User: The target is the reductase component of bacterial p-hydroxyphenylacetate 3-hydroxylase.

Target sequence: MGYPALKEEGSAACLDPRAFRDALGRFTTGVTVVTTGARGHRSGVTVNSFSSLSLDPPLVLWSLARSSSSHAAFAEATHFAVHVLAEDQEALARQFARSGIDRFAGIAVAEGPGGLPVLPDAAARFECRTLCRHWGGDHVIFVGQVEAFSLAADRRPLIFHAGTMCRLAAPAAYSAGQ

Starting binder: MTPEEFLAELEVEDPEARDAVREFIERAEEQGLEVTLSAVREFYELYRENGPGPQFELLISIALSILAEENAAQ

Predicted starting complex, target first:
Amino acid sequence: MGYPALKEEGSAACLDPRAFRDALGRFTTGVTVVTTGARGHRSGVTVNSFSSLSLDPPLVLWSLARSSSSHAAFAEATHFAVHVLAEDQEALARQFARSGIDRFAGIAVAEGPGGLPVLPDAAARFECRTLCRHWGGDHVIFVGQVEAFSLAADRRPLIFHAGTMCRLAAPAAYSAGQ
Amino acid sequence: MTPEEFLAELEVEDPEARDAVREFIERAEEQGLEVTLSAVREFYELYRENGPGPQFELLISIALSILAEENAAQ
């Protein structure tokens, strides 16, 4: 009781999942597709759990639900690629979230070292060696050491905030001023 | 079709999954979207694949965007 609450409160002892997700959603993220495997055995999944971790060594992390059909593939993988989606790639975000389909259908998939599936036209891509995996409750945290990356600086990222995919708010204003 | 009719048709038995499906239907109706059995089935498959947790908001957003496109095409 020694400090003022924000407007709404919750307790882990009596967790309201919807209220908790609302609080988490105040933190804006990008949207990513993470891929692994090789031709014939490719796996990929849409997540928004991507985060930077370290510069020295260069590390990133992301997490995946243990219930995911892709979990075994990533748990066994030595490498994965993280694709930061661009604002015009919402359809790709949908495709890699769906079950029961060939998630790679209609995509010009390239091959990185070892046959790692690489998707075109992302805003950024990180090609990683799986360094370690950590318990994350109902998820597993994957830590990757970045071996190569690329950036399409003219591609604006796809944004996820408060349950909505959206775009950065200022492109027209910047275009007019620049 | 009511939420309970959708749940019965899809034979959703897990209480947590039933709550998730109800939430999808509720949010779709709040956006003025016509909810179809195929859309509820699609969402339920997404939920089963990816489970609950912090990424649930991304999943429901994806399912709603698919439904919105279907509604606009009709």

All structures and outcomes here are computed, not measured.

How does predicted binding change with binder substitutions glutamate 42 to glycine, leucine 46 to proline and phenylalanine 56 to aspartate?

Advisor: Predicted binding deteriorates, and no reliable pose emerges. Originally, Glu42 and Leu46 in binder helix 3 contact target Arg98 and Ala97 respectively, while Phe56 in helix 4 rests against target Arg21. Proline and glycine may destabilize helix 3, though no substitution is isolated. The starting binder remains the working design.

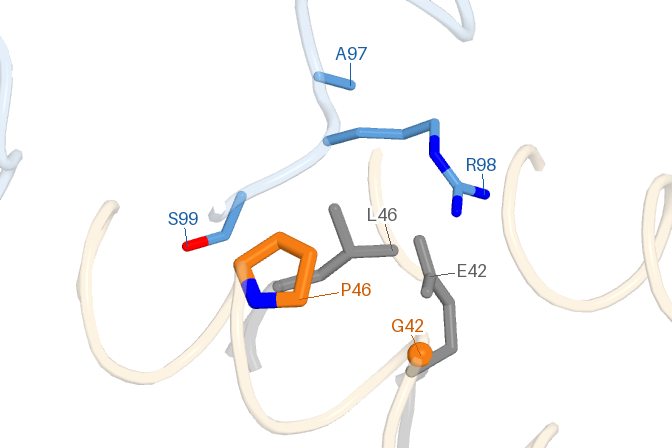
Leucine 46 to proline and glutamate 42 to glycine, with old side chains gray, new ones orange, and target Ala97, Arg98 and Ser99 blue. Only one of the repeated predictions is pictured each time, with dashes for its possible hydrogen bonds; the discussion ignores those that don't recur across predictions.

User: Which is predicted to bind more tightly, the working design or a candidate with glutamate 49 to aspartate, phenylalanine 56 to glutamine and glutamate 57 to glycine?

Advisor: The candidate is predicted to, and becomes the working design. In helix 3, the shorter Asp49 keeps the salt bridge to target Arg103 and adds a hydrogen bond to target Ser99. Gln56 still meets target Arg21. Gly57 gives up a salt bridge to that arginine and most contact with target Phe160, but removes a negative charge near target Asp22. Less repulsion may help, although the contributions cannot be separated.

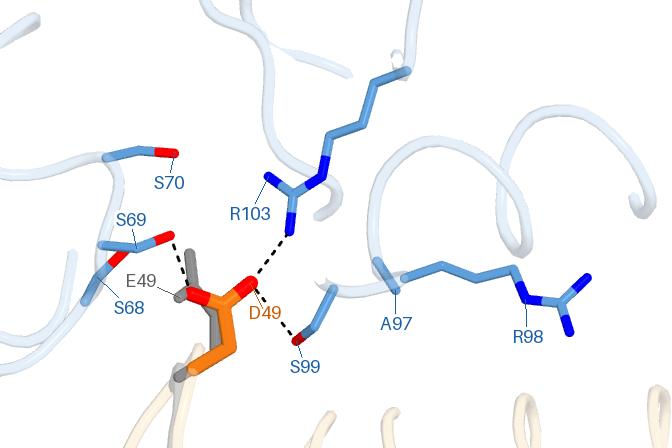
Glutamate 49 to aspartate, beside target Ser69, Ser99 and Arg103.

User: Is aspartate 49 to alanine expected to leave the target bound more firmly?

Advisor: No, about as firmly in the model, so Asp49 stays. Alanine loses the links to target Ser99 and Arg103 but retains backbone hydrogen bonding with target Ser69, which may matter more than the side chain.

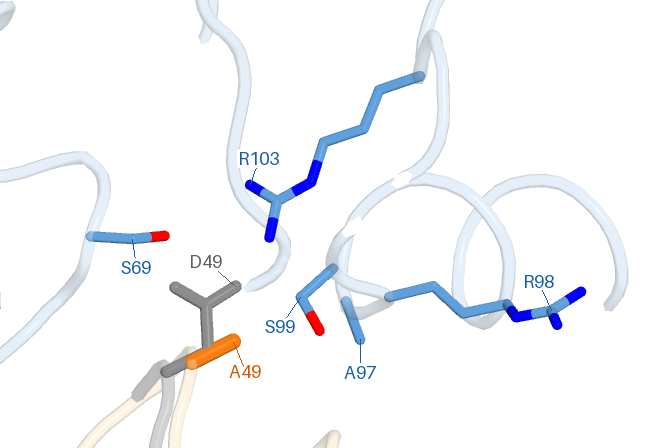
Aspartate 49 to alanine, near target Ser69, Ser99 and Arg103.

User: Which way does glutamine 56 to lysine move binding?

Advisor: Predicted binding is essentially unchanged, and Gln56 stays. Lysine still lies against target Arg21, now bringing like charges together. New packing between binder Ser65 and target Arg94 may compensate.

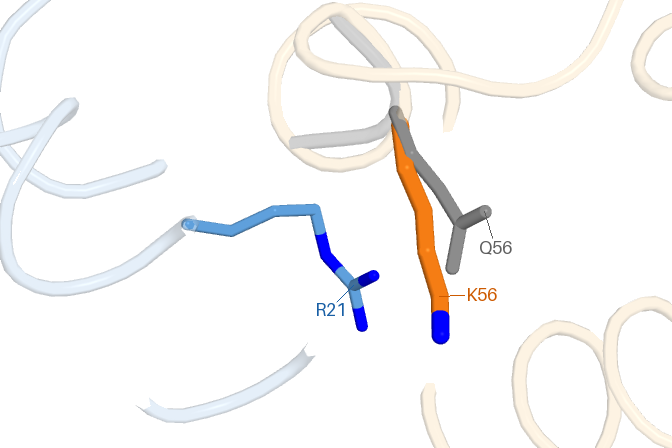
Glutamine 56 to lysine, beside target Arg21.

User: Compare leucine 58 to valine with the working design: which is expected to bind more tightly?

Advisor: The working design, by a large predicted margin. From helix 4, Leu58 nestles among target Val47, Asn48, Phe160 and Met165. Valine reaches only Asn48 and Phe160, suggesting it is too short for this largely hydrophobic pocket.

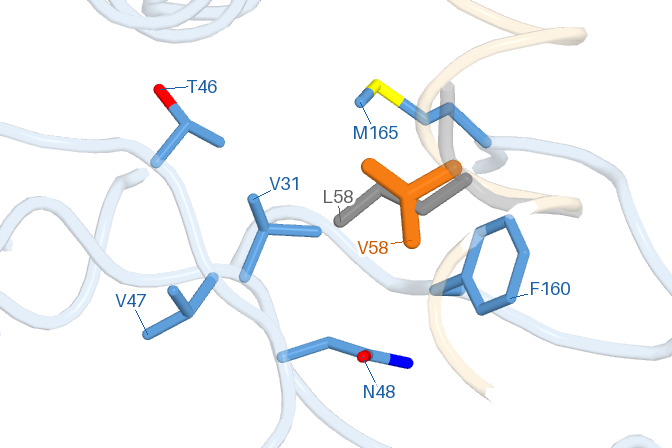
Leucine 58 to valine, among target Val47, Asn48, Phe160 and Met165.

User: Is the target predicted to be held more firmly with asparagine 50 to isoleucine?

Advisor: No, far less firmly by prediction, with no dependable pose. Asn50 in helix 3 only grazes target Val45, Ala65, Ser67, Ser68 and Ala97. Such light contacts do not explain so large a loss, though a branched hydrophobic group may suit this partly polar spot poorly.

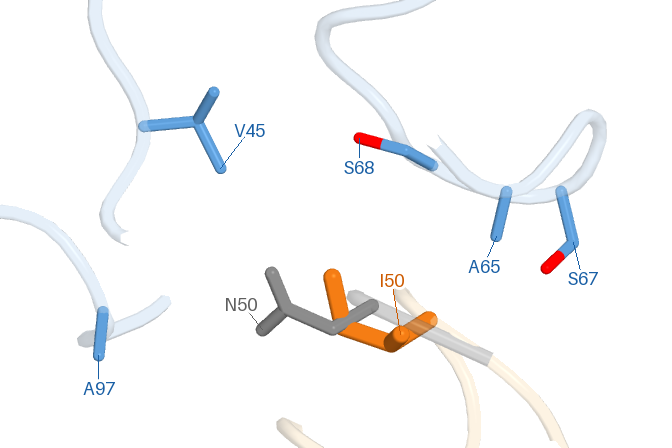
Asparagine 50 to isoleucine, near target Ser67, Ser68 and Ala97.

User: What does glutamate 42 to tyrosine do to binding?

Advisor: Modelled binding weakens. Tyrosine leans against target Arg98 but cannot form glutamate's salt bridge, and binder Asp49 loses its hydrogen bond to target Ser99. Charge pairing appears more useful here than aromatic contact.

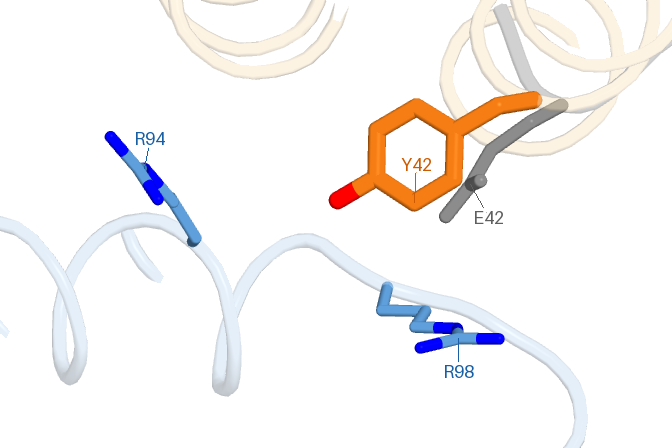
Glutamate 42 to tyrosine, beside target Arg94 and Arg98.

User: Which has the tighter computed binding, the working design or one with asparagine 50 to alanine, glutamine 56 to tyrosine and leucine 58 to serine?

Advisor: Predictions strongly favor the working design, and the candidate cannot be placed reliably. Small, polar serine probably cannot replace leucine against target Val47 and Phe160, but the other substitutions may contribute too.

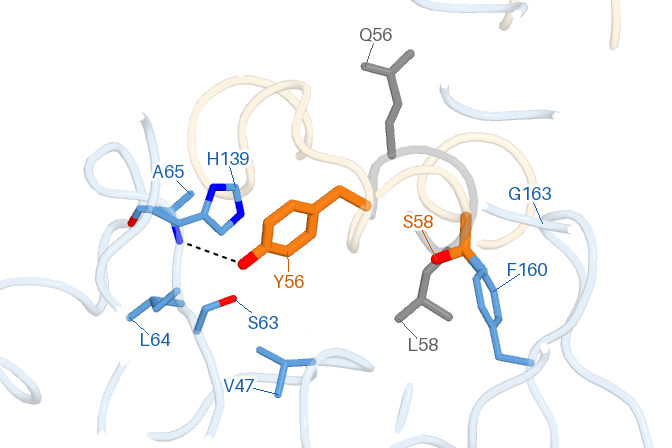
Leucine 58 to serine and glutamine 56 to tyrosine, with target Val47, His139 and Phe160.

User: Does isoleucine 66 to tryptophan give a firmer modelled hold?

Advisor: No, the expected hold is weaker. Either side chain extends from helix 4 to lie against target Arg94 and Arg98, so the contacts leave the decline unexplained.

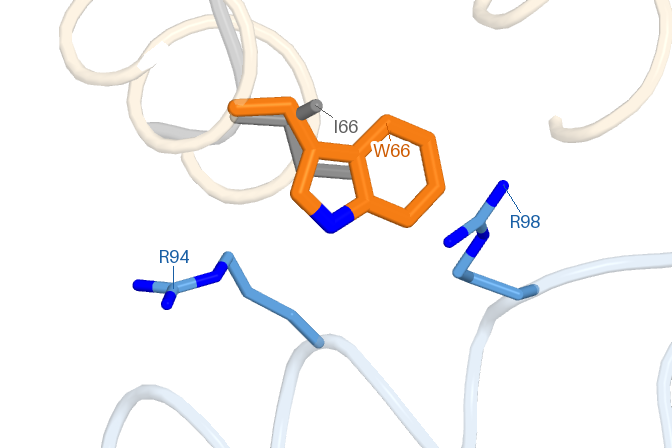
Isoleucine 66 to tryptophan, beside target Arg94 and Arg98.

User: How does binding respond to asparagine 50 to leucine?

Advisor: It deteriorates sharply in the model, leaving no trustworthy pose. Leucine is close to asparagine in size, yet fares like isoleucine. This suggests that the polar amide matters near target Ser67, Ser68 and Ala97.

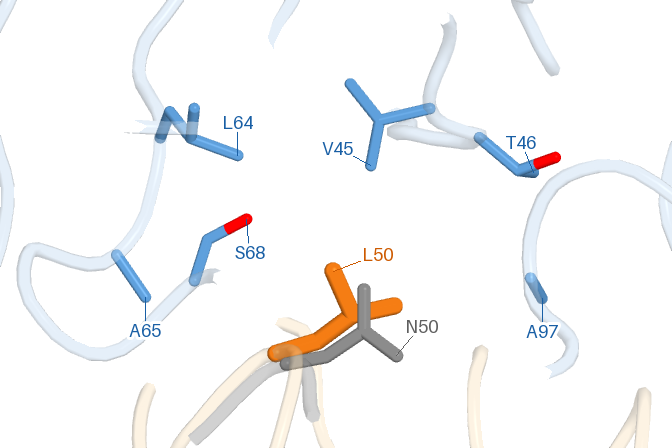
Asparagine 50 to leucine, near target Val45, Ser68 and Ala97.

User: How does a candidate with leucine 46 to isoleucine, aspartate 49 to lysine and isoleucine 62 to glutamate compare?

Advisor: The working design is predicted to bind far more tightly, and the candidate's placement is uncertain. Ile62 in helix 4 normally sits against target Arg94, Ala97 and Met165. Glutamate could bury a charge there, while Lys49 could repel target Arg103. Neither effect is isolated.

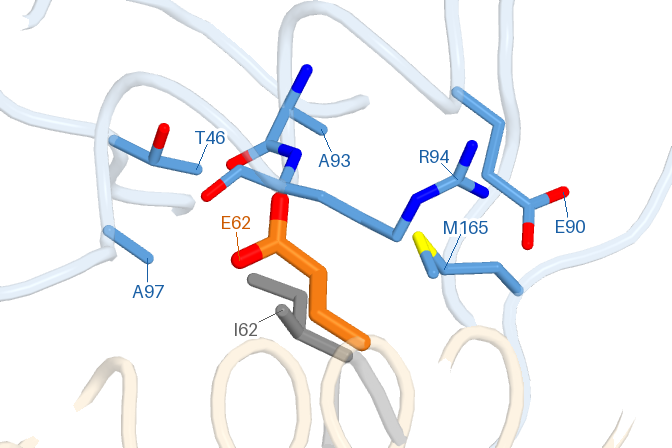
Isoleucine 62 to glutamate, overlaid on the working design's pose, near target Arg94, Ala97 and Met165.

User: Is predicted binding firmer with glutamate 23 to aspartate, serine 61 to alanine and isoleucine 62 to arginine?

Advisor: No, computed binding is much weaker, without a credible pose. Shortening Glu23 in helix 2 may strain its salt bridges to target Arg18 and Arg21. Ala61 lacks the hydroxyl that bonds to the backbone of target Met165, and Arg62 would bring bulk and positive charge toward target Arg94. Any of these could contribute.

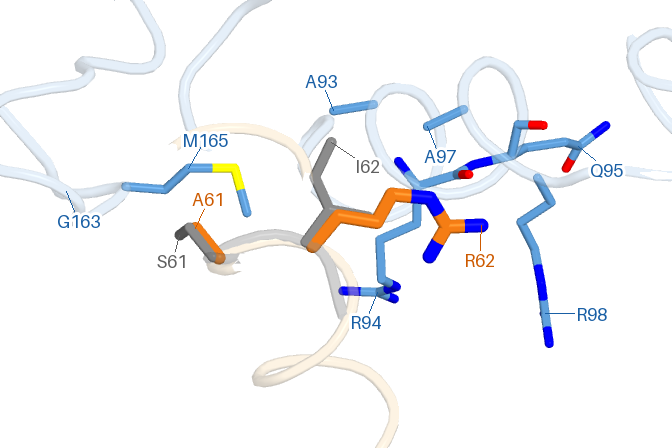
Isoleucine 62 to arginine and serine 61 to alanine, overlaid on the working design's pose, near target Arg94, Ala97 and Met165.

User: Which way does binding go with glutamate 42 to glycine, leucine 46 to isoleucine and glutamine 56 to aspartate?

Advisor: Predicted binding improves, making this the working design. Gly42 loses the salt bridge to target Arg98, while Ile46 and Asp56 preserve packing with target Ala97 and Arg21 respectively. Binder Ile62 gains packing with target Thr46, and binder Ser65 with target Arg94. A subtly better fit, or negative charge near target Arg21, may outweigh the loss.

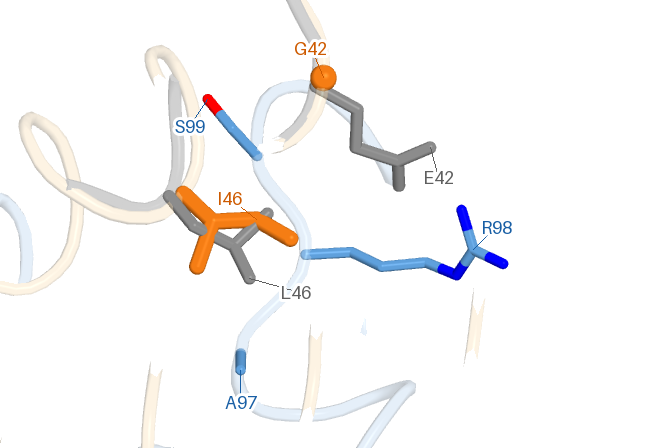
Leucine 46 to isoleucine and glutamate 42 to glycine, beside target Ala97, Arg98 and Ser99.

User: Which is predicted to bind more tightly, this design or one with asparagine 50 to isoleucine, glycine 51 to isoleucine and isoleucine 66 to tyrosine?

Advisor: The working design, by a wide computed margin, with no convincing pose for the candidate. Asn50 now hydrogen bonds to the backbone of target Ala97, which isoleucine's side chain cannot do. Added bulk at loop position 51, near target Ser67, or at 66, against target Arg94 and Arg98, may compound the problem.

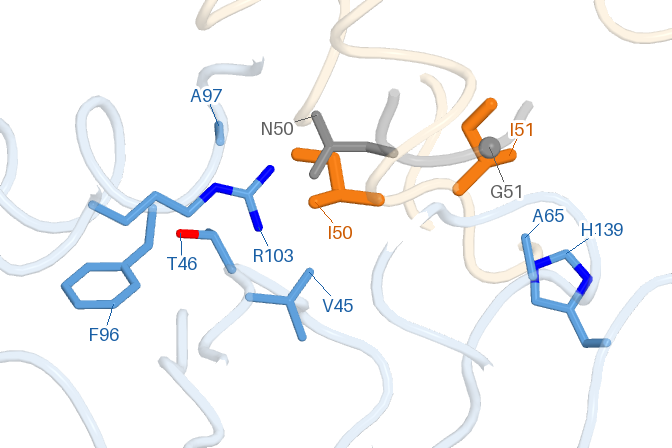
Asparagine 50 to isoleucine and glycine 51 to isoleucine, near target Ala65, Ala97 and His139.

User: Are glycine 57 to tyrosine, leucine 58 to tyrosine and serine 65 to histidine expected to secure the target more firmly?

Advisor: No, far less firmly by prediction, and the pose is unresolved. These larger rings on helix 4 may crowd the surface around target Phe160 and disrupt the hydrogen bonds from binder Ser65 to target Glu90 and Arg94.

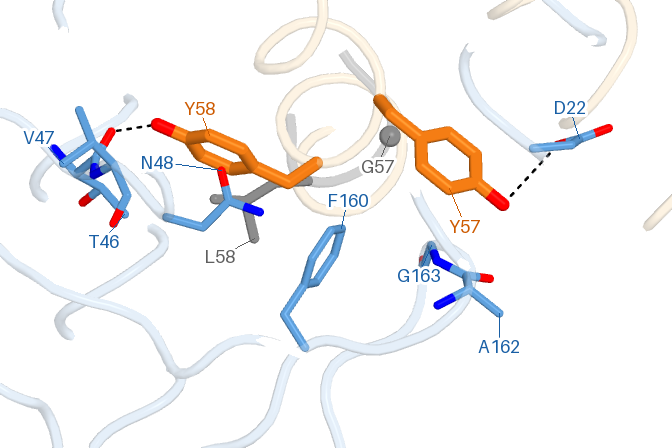
Leucine 58 to tyrosine and glycine 57 to tyrosine, near target Val47, Phe160 and Gly163.

User: What happens to binding with glycine 42 to glutamate?

Advisor: It improves in the model, and this candidate becomes the working design. Glycine makes no lasting contact, whereas glutamate restores the salt bridge to target Arg98. The earlier gain therefore probably comes from Ile46, Asp56 or both, despite Gly42.

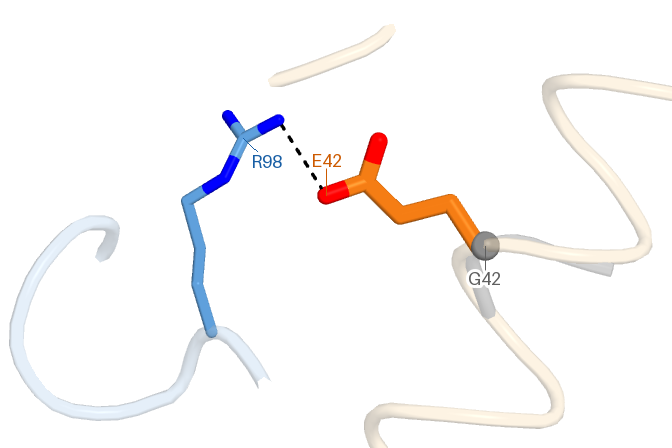
Glycine 42 to glutamate, beside target Arg98.

User: Between leucine 58 to phenylalanine and the working design, which has the tighter modelled binding?

Advisor: The working design is expected to be much tighter. Phenylalanine reaches target Val31 and Thr46 but loses target Met165, whose backbone also loses its hydrogen bond with binder Ser61. The ring may be too large, displacing its neighbors.

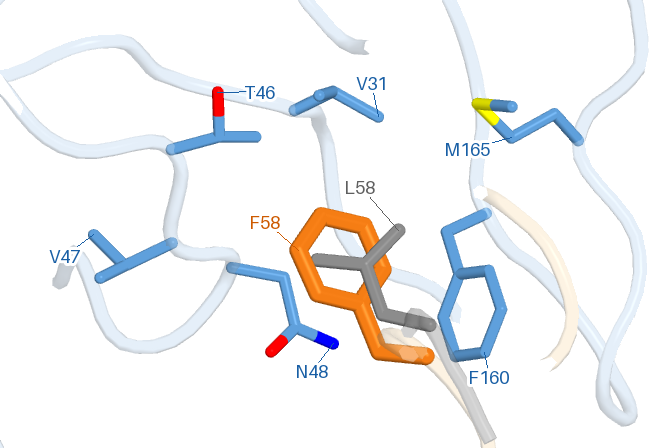
Leucine 58 to phenylalanine, among target Val31, Thr46, Phe160 and Met165.

User: Is the computed hold firmer with glutamate 23 to lysine, isoleucine 46 to methionine and glutamate 69 to serine?

Advisor: No, the predicted hold is far weaker. Lys23 trades salt bridges to target Arg18 and Arg21 for pairing with target Asp22. Met46 still meets target Ala97, while Ser69 in helix 4 loses steady contact with target Arg94. Poorer engagement of these arginines is a plausible cause, although binder Asp19 and Asp56 gain salt bridges to target Arg18 and Arg21.

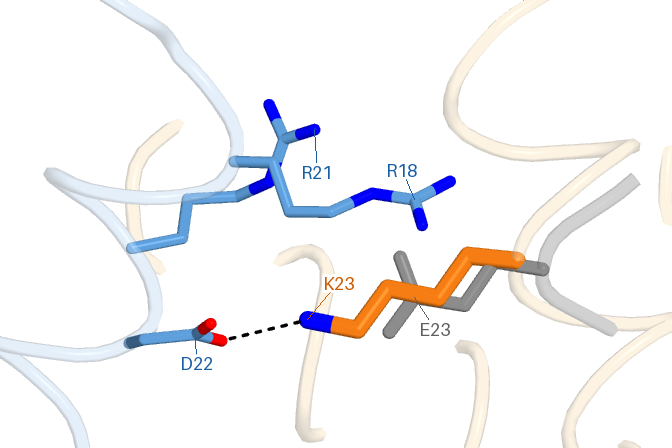
Glutamate 23 to lysine, beside target Arg18, Arg21 and Asp22.

User: Which design ranks highest, and what does this target want from a binder?

Advisor: The best carries leucine 46 to isoleucine, glutamate 49 to aspartate, phenylalanine 56 to aspartate and glutamate 57 to glycine. Its predicted binding is far better than the starting binder's.

Final sequence: MTPEEFLAELEVEDPEARDAVREFIERAEEQGLEVTLSAVREFYEIYRDNGPGPQDGLLISIALSILAEENAAQ

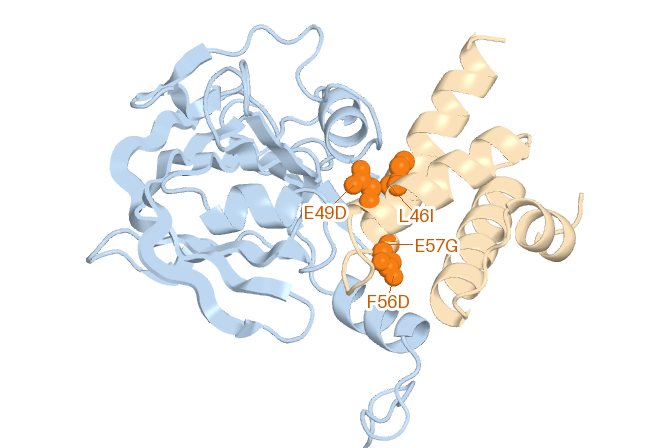
The whole final complex, with the target pale blue, the binder pale orange and side chains that differ from the start as orange spheres.

The predictions favor a closely fitted hydrophobic center. Binder Leu58 suits the pocket around target Val47, Phe160 and Met165 much better than smaller valine or larger phenylalanine. Binder Ile46 and Ile62 cover target Ala97, though neither is varied alone. Position 50 favors polar asparagine, which bonds to the target backbone.

Around that center, they favor acidic side chains facing target arginines, most clearly binder Glu42 at target Arg98 and probably binder Glu23 at target Arg18 and Arg21. Binder Ser61 and Ser65 add hydrogen bonds, while positions 49 and 56 tolerate some variation. The predictions argue against leucine or isoleucine at 50, glycine or tyrosine at 42, and tryptophan at 66. Combined substitutions also suggest avoiding proline at 46 and a charge at 62.